# Reading a nanobody interface, one side chain at a time

Our target is a DUF1902 domain-containing protein from Campylobacterales: MPAIFTANVEESDNDTWVIRLTDTEDTRQVICKDMDDFSKQLALMSEDYGSDIEVQWSKDDDVTDEHFYELHQQMAKIKEDLDLDD

Our starting binder is this nanobody: ELQLVESGGGLVQAGGSLTVSCAASGFTFGIIAMGWSRQAPGKERELVAAIILLSFTYYADTVKGRFTISRDNAKNTLYLQMNSLKPEDTAMYYCAALVIDVRLPDGEITKYWGQGTQVTVSG

Folding the sequences together gives this model.
């Protein structure tokens, strides 16, 4: 039975966006400022569940196309890290 | 520590299909991305497909529409379904994972590789 997290993309102050990460088992919630922060917070919050987790993404209707594009660009960075030799 | 073991490679004729699998074991928490890379003789390694943050999928243009990545969370197994195979798909296919180590203050990310499984497409 996987632990289910939700990740909702939201508009924020100063023409920015955030990701609201919620653990649906105990309702713990954190606001993540970018994809690097999200990756770290997800790992920290899921520590007790091991590897059996699932993330369900959503976004608010008012998230701009520009901000959604920025999120996808930050996702591309993670993909690039998988690809690169370290 | 995480261990990745690929299987399912083999010889297949052009136009055929093959599924490769990657079983993850050991410490499997903290995985933020998993994917398949391939390397043909004399070529650089190329990321073919990935699942990022357990939800977003990526495919290289050369395989889009032909390959499908999926993950079975209950089995901790990553799959790559390869259809309409071409001789150019001949390569060693490696499973990779990015893991964030929550025990470290910096949240260091470590990449793990499997040993690879050979896919050979003839003719």
């Amino acid at each position: 039975m996987p632990a289910i997290f939700t990740a909702n993309v939201e508009e924020s102050d100063n023409d920015t966006w955030v990701i609201r990460l919620t653990d649906t088992e105990d309702t713990r919630q954190v606001i993540c400022k970018d994809m690097d922060d999200f990756s770290k917070q997800l790992a920290l919050m899921s520590e007790d569940y091991g590897s059996d987790i699932e993330v369900q993404w959503s976004k608010d209707d008012d998230v701009t196309d520009e901000h959604f594009y920025e999120l996808h660009q930050q996702m591309a960075k993670i993909k690039e890290d998988l690809d690169l030799d370290d | 520590e995480l261990q990745l073991v690929e299987s399912g490679g083999g010889l297949v004729q052009a136009g055929g299909s093959l599924t490769v699998s990657c079983a993850a074991s050991g410490f499997t928490f903290g995985i933020i991305a998993m994917g398949w890379s391939r390397q043909a003789p004399g070529k650089e390694r190329e990321l073919v497909a990935a699942i990022i943050l357990l939800s977003f999928t990526y495919y290289a243009d050369t395989v889009k529409g032909r390959f499908t990545i999926s993950r079975d969370n209950a089995k901790n197994t990553l799959y790559l379904q390869m259809n309409s195979l071409k001789p150019e798909d001949t390569a060693m296919y490696y499973c990779a994972a990015l893991v964030i180590d929550v025990r470290l203050p910096d949240g260091e990310i470590t990449k793990y590789w499997g040993q690879g499984t050979q896919v050979t497409v003839s003719g």

Residues are numbered sequentially along each chain, with no antibody numbering scheme. Nobody has measured binding here: every structure and outcome I describe is a computed prediction.

The site has three parts. One target helix, carrying S39, K40, A43 and L44, faces the binder's CDR1 and CDR3 loops. A target strand, from I53 to W57, lies beside CDR2. A second helix, carrying M75, I78, K79 and L82, meets CDR2, CDR3 and the framework. Each trial makes substitutions in the best binder so far, which I call the baseline, and is compared with it.

## CDR2 and CDR3 across the site

In trial 1 we try L to G at position 54 and I to W at position 100, and predicted binding holds steady. The binder's L54 rests against target I53 and V55; glycine gives that up and makes a backbone hydrogen bond to target W57. The tryptophan keeps isoleucine's contact with target K40 and also reaches L44. A loss and a gain may be cancelling, and neither substitution is kept.

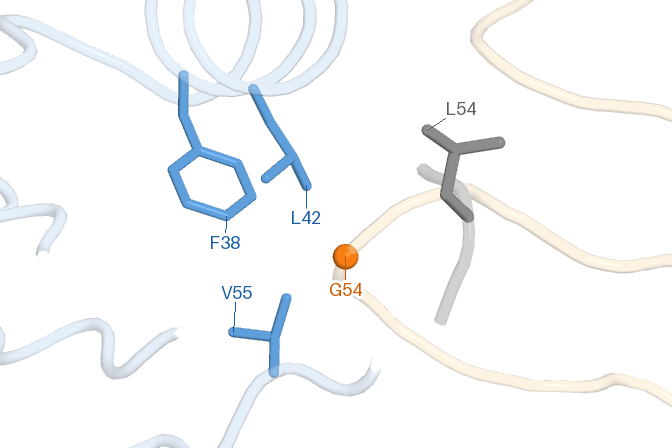
L to G at position 54, with the old binder laid onto the new pose, the old side chain gray, the new residue orange, and target F38, L42 and V55 blue. Each close-up shows one of several predicted models, with close polar atoms joined by dashes; the description keeps to bonds found in a majority of the models.

Trial 2 is F to T at position 56, which basically pushes modelled binding nowhere. Phenylalanine lies against target W57 and M75, whereas the smaller threonine only grazes M75. The ring seems dispensable in this setting, but with nothing gained, the baseline stays.

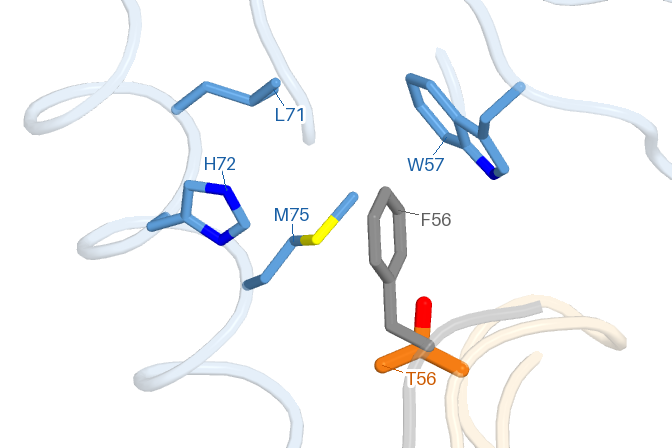
F to T at position 56, beside target W57, L71, H72 and M75.

If the binder takes on L to Q at position 54 and Y to Q at position 58, as in trial 3, its engagement is predicted to be preserved. Position 54 still meets target I53 and V55, and position 58 still meets K79. Glutamine's methylene groups may supply enough packing despite its polar tip. We keep the starting design.

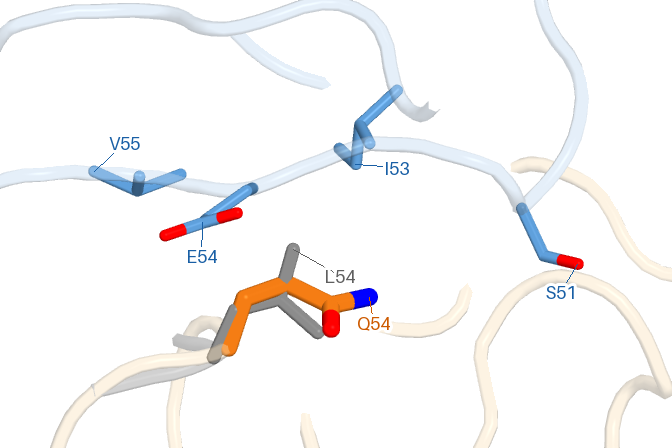
L to Q at position 54, with target S51, I53, E54 and V55.

Trial 4 combines I to S at position 100 with P to Y at position 105, and this variant's computed engagement remains steady. Serine only brushes target K40, where isoleucine sits snugly. Proline's faint contact with K40 also goes, and tyrosine finds no consistent partner. Neither original side chain appears to contribute much, and the baseline is unchanged.

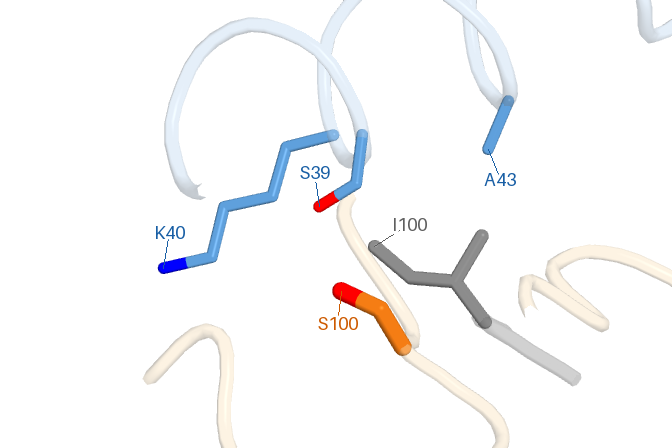
I to S at position 100, near target S39, K40 and A43.

The way I read the prediction for trial 5, Y to L at position 58 with L to I at position 98 is a loss for binding. In the baseline, binder Y58 leans on target K79, and binder L98 on target D81 and L82. The variant cannot be placed reliably, so I have no new contacts to compare. Isoleucine branches closer to the backbone and may fit less well, but either substitution could be responsible. Both are dropped.

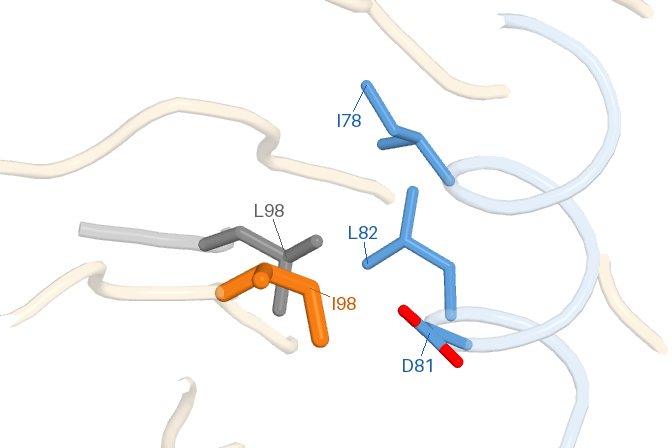
L to I at position 98, with target I78, D81 and L82.

In trial 6 we try L to S at position 53 and L to M at position 54, and predicted binding rises. The binder's L53 nestles among target M35, F38, S39, M75 and I78, while serine makes only glancing contacts in that area. Methionine retains the packing against target I53 and V55, and binder N73 gains a backbone hydrogen bond to target S51. Perhaps a smaller residue lets the loop settle, though the contacts don't clearly explain the gain. The pair goes forward as our new baseline.

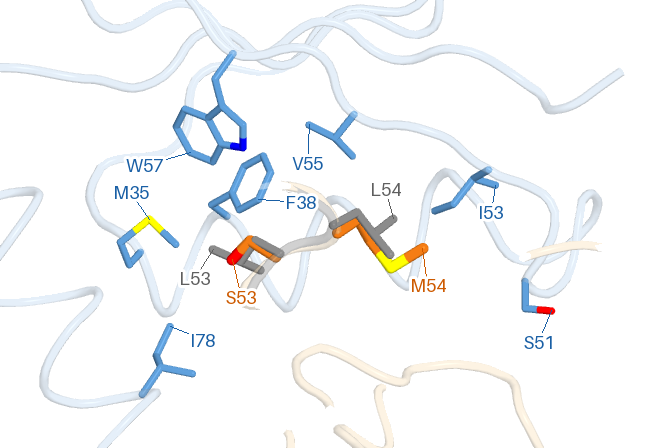
L to S at position 53 and L to M at position 54, among target M35, F38, S51, I53, V55, W57 and I78.

Trial 7 brings S to E at position 55 and L to F at position 98. Basically, these push modelled binding sharply downward. Beforehand, the serine lightly touches target V55 and W57, and the leucine sits against D81 and L82; afterward, there is no trustworthy arrangement of the complex. The bulky ring might crowd the helix, or the new charge might suit this acidic target poorly. We keep neither.

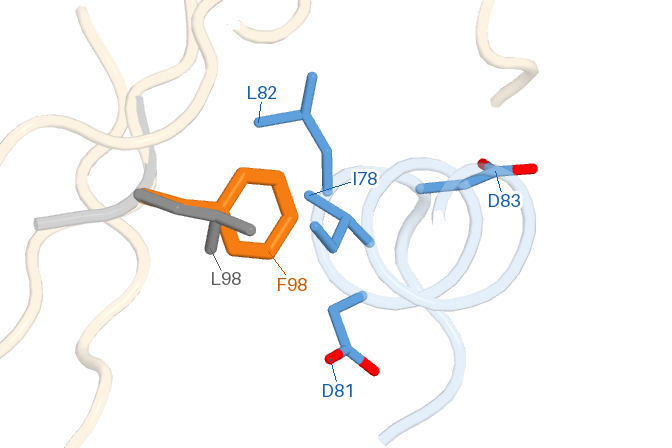
L to F at position 98, with the variant laid onto the earlier design's pose beside target I78, D81, L82 and D83.

## CDR1, CDR3 and the first helix

If the binder takes on G to N at position 30, our trial 8, its engagement is expected to be preserved. Glycine and asparagine both just skim target A43, so the added amide seems to find nothing useful to do. Glycine stays.

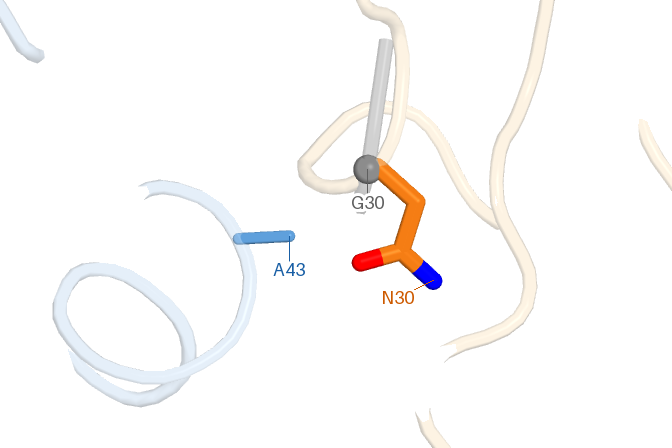
G to N at position 30, next to target A43.

Trial 9 pairs I to L at position 32 with I to W at position 100, and the variant's predicted engagement fades. Position 32 still contacts target S39, and tryptophan spreads from K40 onto A43 and L44. Meanwhile, binder M54 loses target V55, and binder V102 loses target K40. Covering more surface at one position may cost packing elsewhere, though I can't say which substitution is to blame. The baseline stands.

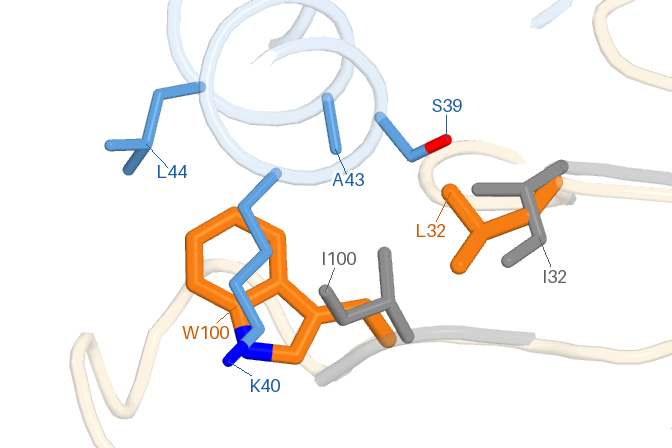
I to W at position 100 and I to L at position 32, along target S39, K40, A43 and L44.

As I see trial 10, G to S at position 30 is a non-event for predicted binding. Serine sits more firmly against target A43 than glycine does, while binder V102 loses its contact with target K40. It looks like an even trade, and we don't carry it forward.

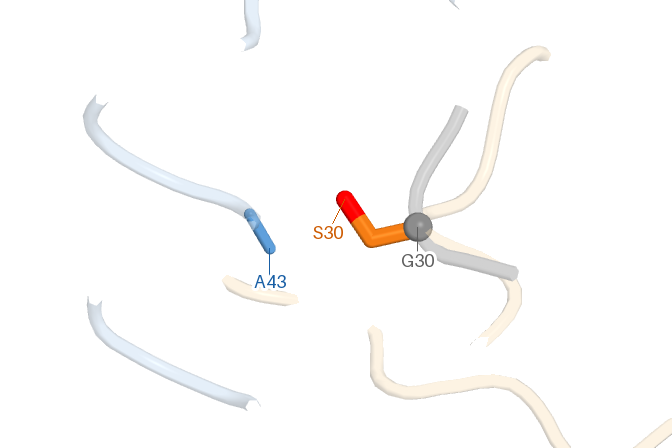
G to S at position 30, beside target A43.

In trial 11 we try I to Q at position 32 and K to L at position 111, and computed binding drops. The isoleucine rests on target S39, whereas glutamine only grazes F38, V55 and W57. The lysine donates a hydrogen bond to the backbone of target D81 and lies against L82; leucine's side chain cannot make that bond and holds no steady contact. The binder also sits differently, suggesting that one or both original residues help orient it. Both originals stay.

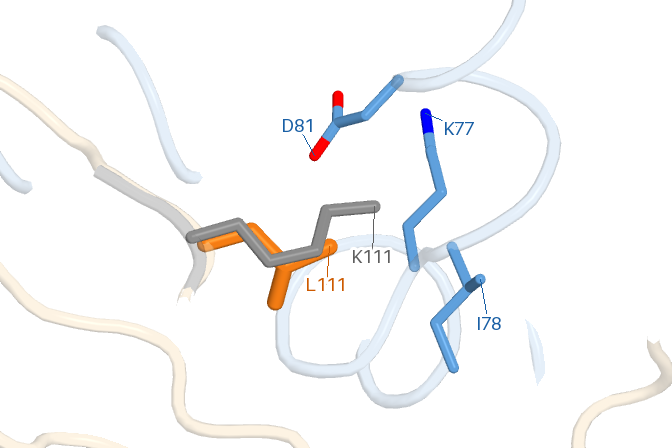
K to L at position 111, with the old binder laid onto the new pose near target K77, I78 and D81.

Trial 12 is I to R at position 100, and basically it pushes predicted binding upward. Isoleucine offers only packing against target K40. Arginine keeps that, forms a salt bridge with target D36, and both touches and hydrogen-bonds to S39. Binder F29 also picks up target G50. The likely explanation is that arginine's long stem preserves the packing while its charged tip reaches polar partners that a hydrocarbon cannot use. This becomes the baseline.

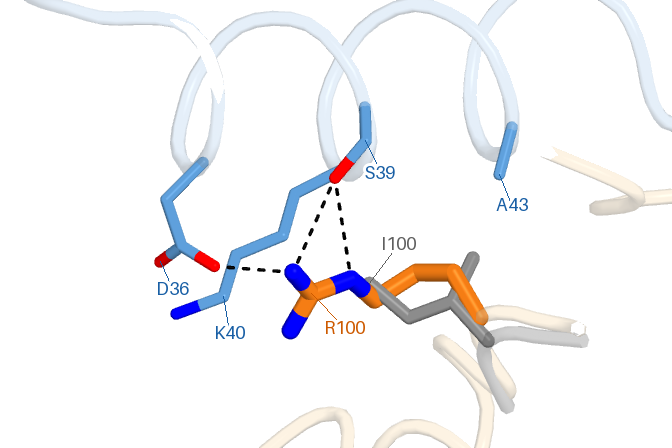
I to R at position 100, with target D36, S39, K40 and A43.

## Around the target's loop and strand

If the binder takes on T to I at position 28, as in trial 13, its engagement is predicted to be impaired. Either residue makes only fleeting contact with target S51, so the contacts don't explain this result. A small polar residue may simply suit the rim of the interface better. Threonine stays.

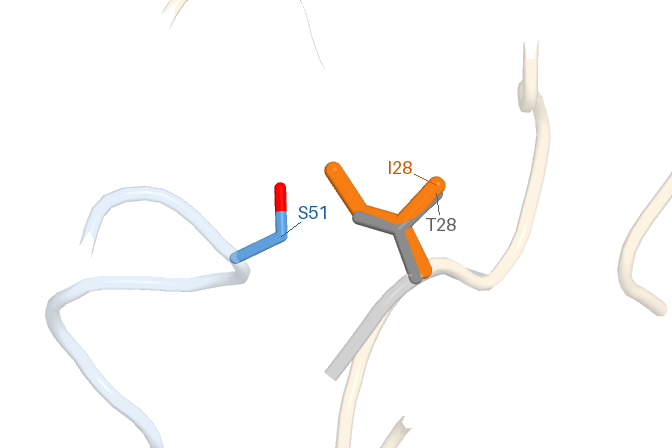
T to I at position 28, near target S51.

Trial 14 has F to S at position 29 and G to N at position 30, and this variant's modelled engagement fades. Phenylalanine covers target E47 and G50, while serine keeps only G50. Asparagine settles against A43, which glycine merely brushes, and binder V102 loses target K40. Since the asparagine alone is neutral on an earlier baseline, we might suspect the missing ring or the combination. Neither is kept.

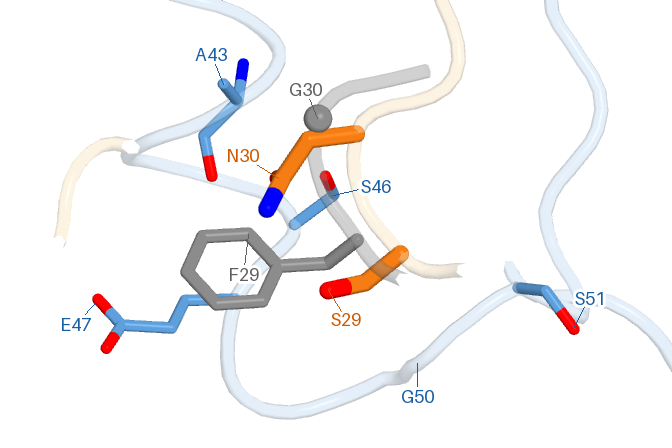
F to S at position 29 and G to N at position 30, with target A43, S46, E47, G50 and S51.

The way I see trial 15, F to S at position 29 with S to E at position 55 is a non-event for computed binding. The ring's packing on target E47 and G50 gives way to light touches. At position 55, a hydrogen bond to the backbone of target V55 is exchanged for packing against W57. So losing binder F29 isn't always costly. Glutamate is also tolerated here, which shifts suspicion in trial 7 toward the phenylalanine at position 98. The baseline is unchanged.

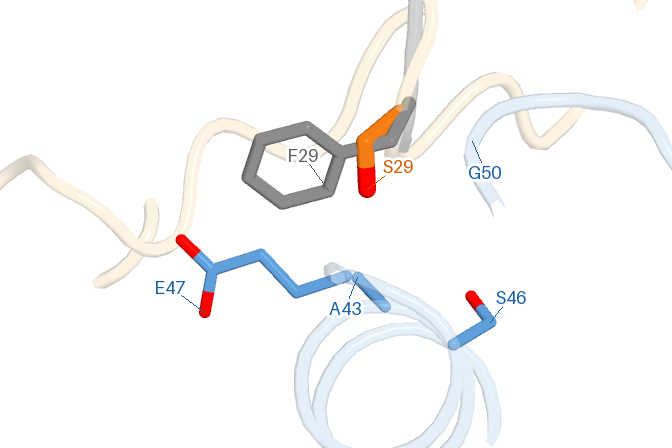
F to S at position 29, beside target A43, S46, E47 and G50.

## The two helices and the strand together

In trial 16 we try R to W at position 100 and V to P at position 102, and predicted binding drops steeply. Tryptophan lies across target K40, A43 and L44 but forfeits arginine's bonds to D36 and S39. Valine touches target K40, A43 and L44, while proline keeps only L44 and may constrain the loop. Contacts shift in CDR1 and CDR2 as well. Both substitutions could contribute, and both are discarded.

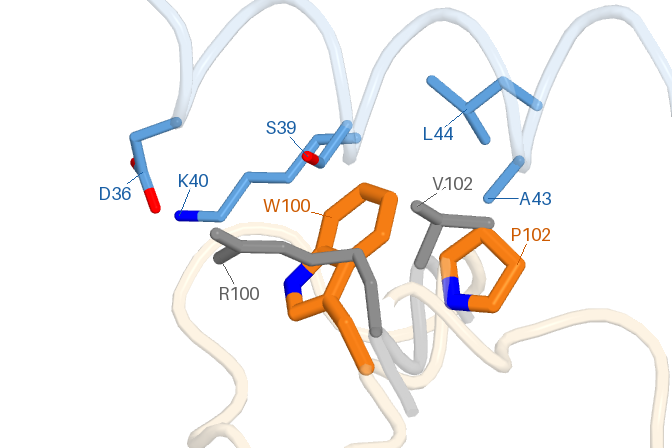
R to W at position 100 and V to P at position 102, along target D36, S39, K40, A43 and L44.

Trial 17 brings M to Y at position 54 and F to W at position 56. Basically, they push modelled binding upward. Tyrosine keeps methionine's contacts with target I53 and V55 and extends to L42, spanning strand and helix. Tryptophan retains target M75 but gives up phenylalanine's packing on W57. Binder S53 gains a backbone hydrogen bond to target W57, while binder S55 loses its bond to target V55. The larger aromatics may fill this hydrophobic surface better, though I can't credit either alone. Both join the baseline.

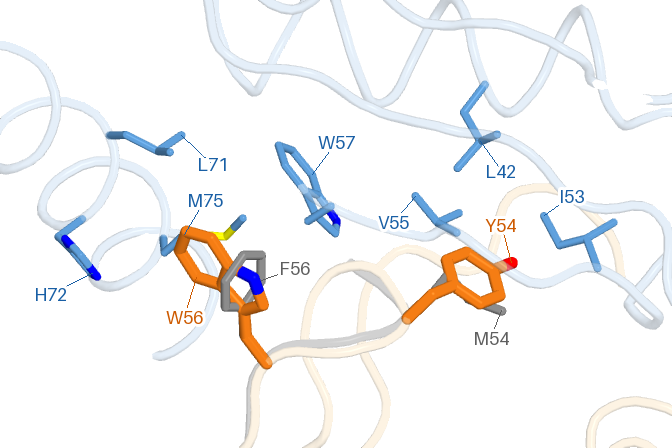
F to W at position 56 and M to Y at position 54, among target L42, I53, V55, W57, L71, H72 and M75.

If the binder takes on G to F at position 35 and R to T at position 103, our trial 18, its engagement is expected to be severely impaired. The glycine is just in reach of target L82, and the arginine of target E47. The variant has no dependable placement to inspect. There may be no room for a ring where glycine sits, or losing a positive charge may matter. We keep neither substitution.

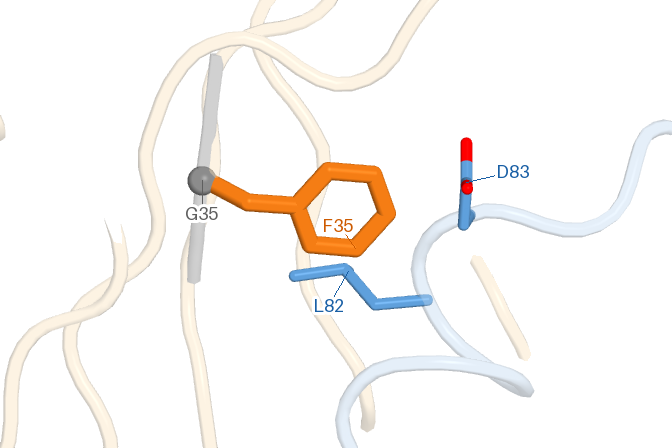
G to F at position 35, with the variant laid onto the earlier design's pose beside target L82 and D83.

Trial 19 is R to I at position 100, and the variant's predicted engagement fades. Isoleucine still meets target K40, but the salt bridge to D36 and the hydrogen bond to S39 disappear. New hydrogen bonds from binder S55 and the backbone of binder P105 apparently don't compensate. This mirrors trial 12 and supports the idea that arginine's polar contacts matter, even with the like charge of target K40 close by. Arginine stays.

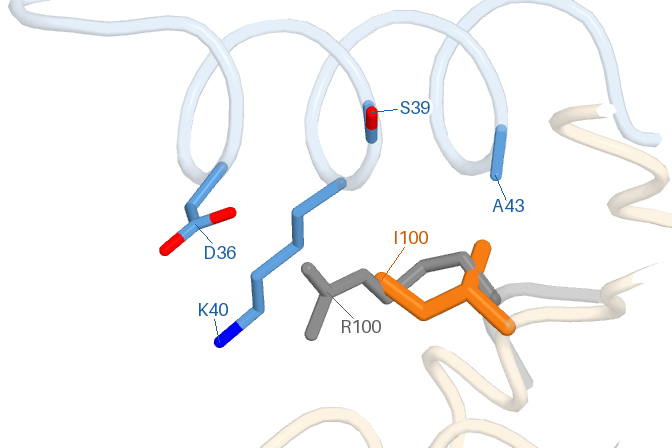
R to I at position 100, with target D36, S39, K40 and A43.

## The whole interface

The best design overall is the baseline from trial 17: ELQLVESGGGLVQAGGSLTVSCAASGFTFGIIAMGWSRQAPGKERELVAAIISYSWTYYADTVKGRFTISRDNAKNTLYLQMNSLKPEDTAMYYCAALVRDVRLPDGEITKYWGQGTQVTVSG

Relative to the start, it carries L to S at position 53, L to Y at position 54, F to W at position 56 and I to R at position 100. It is predicted to bind far better, and its interface is modelled with confidence.

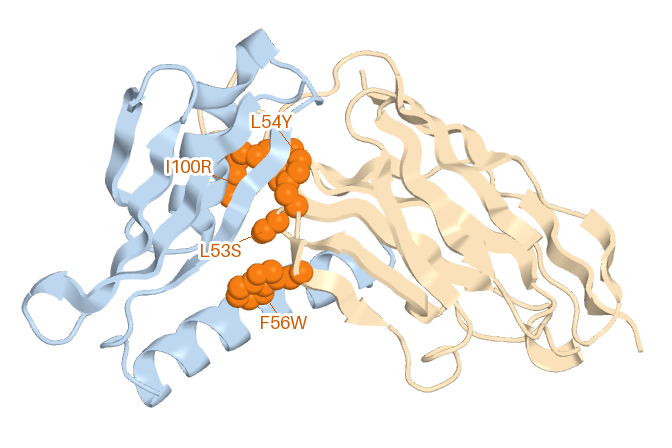
The whole final complex, with the target pale blue, the binder pale orange, and side chains that differ from the start as orange spheres.

So what does this target want? At its first helix, the predictions favor arginine at binder position 100, reaching target D36 and S39. That is the best-supported preference, because single substitutions test it in both directions. Compact hydrophobic residues, binder I32 and V102, pack alongside it. In CDR2, the predictions favor a small serine at 53 with large aromatics at 54 and 56, covering target L42, I53, V55 and M75, although that evidence comes from paired substitutions.

Along the second helix and its tail, the favored design retains binder L47, I52, Y58 and L98 for packing. Binder K111 hydrogen-bonds to the target backbone and forms a salt bridge with target D86, while binder R45 pairs with target D85.

The predictions argue against isoleucine at binder position 28 and against trading arginine at 100 for a hydrophobic residue. More tentatively, since these changes come in pairs, they discourage replacing binder I32, L98 or K111, putting proline at 102, adding bulk at 35 or removing the charge at 103. What they favor overall is hydrophobic packing that fits the available space, with positive side chains placed where they can reach the target's aspartates.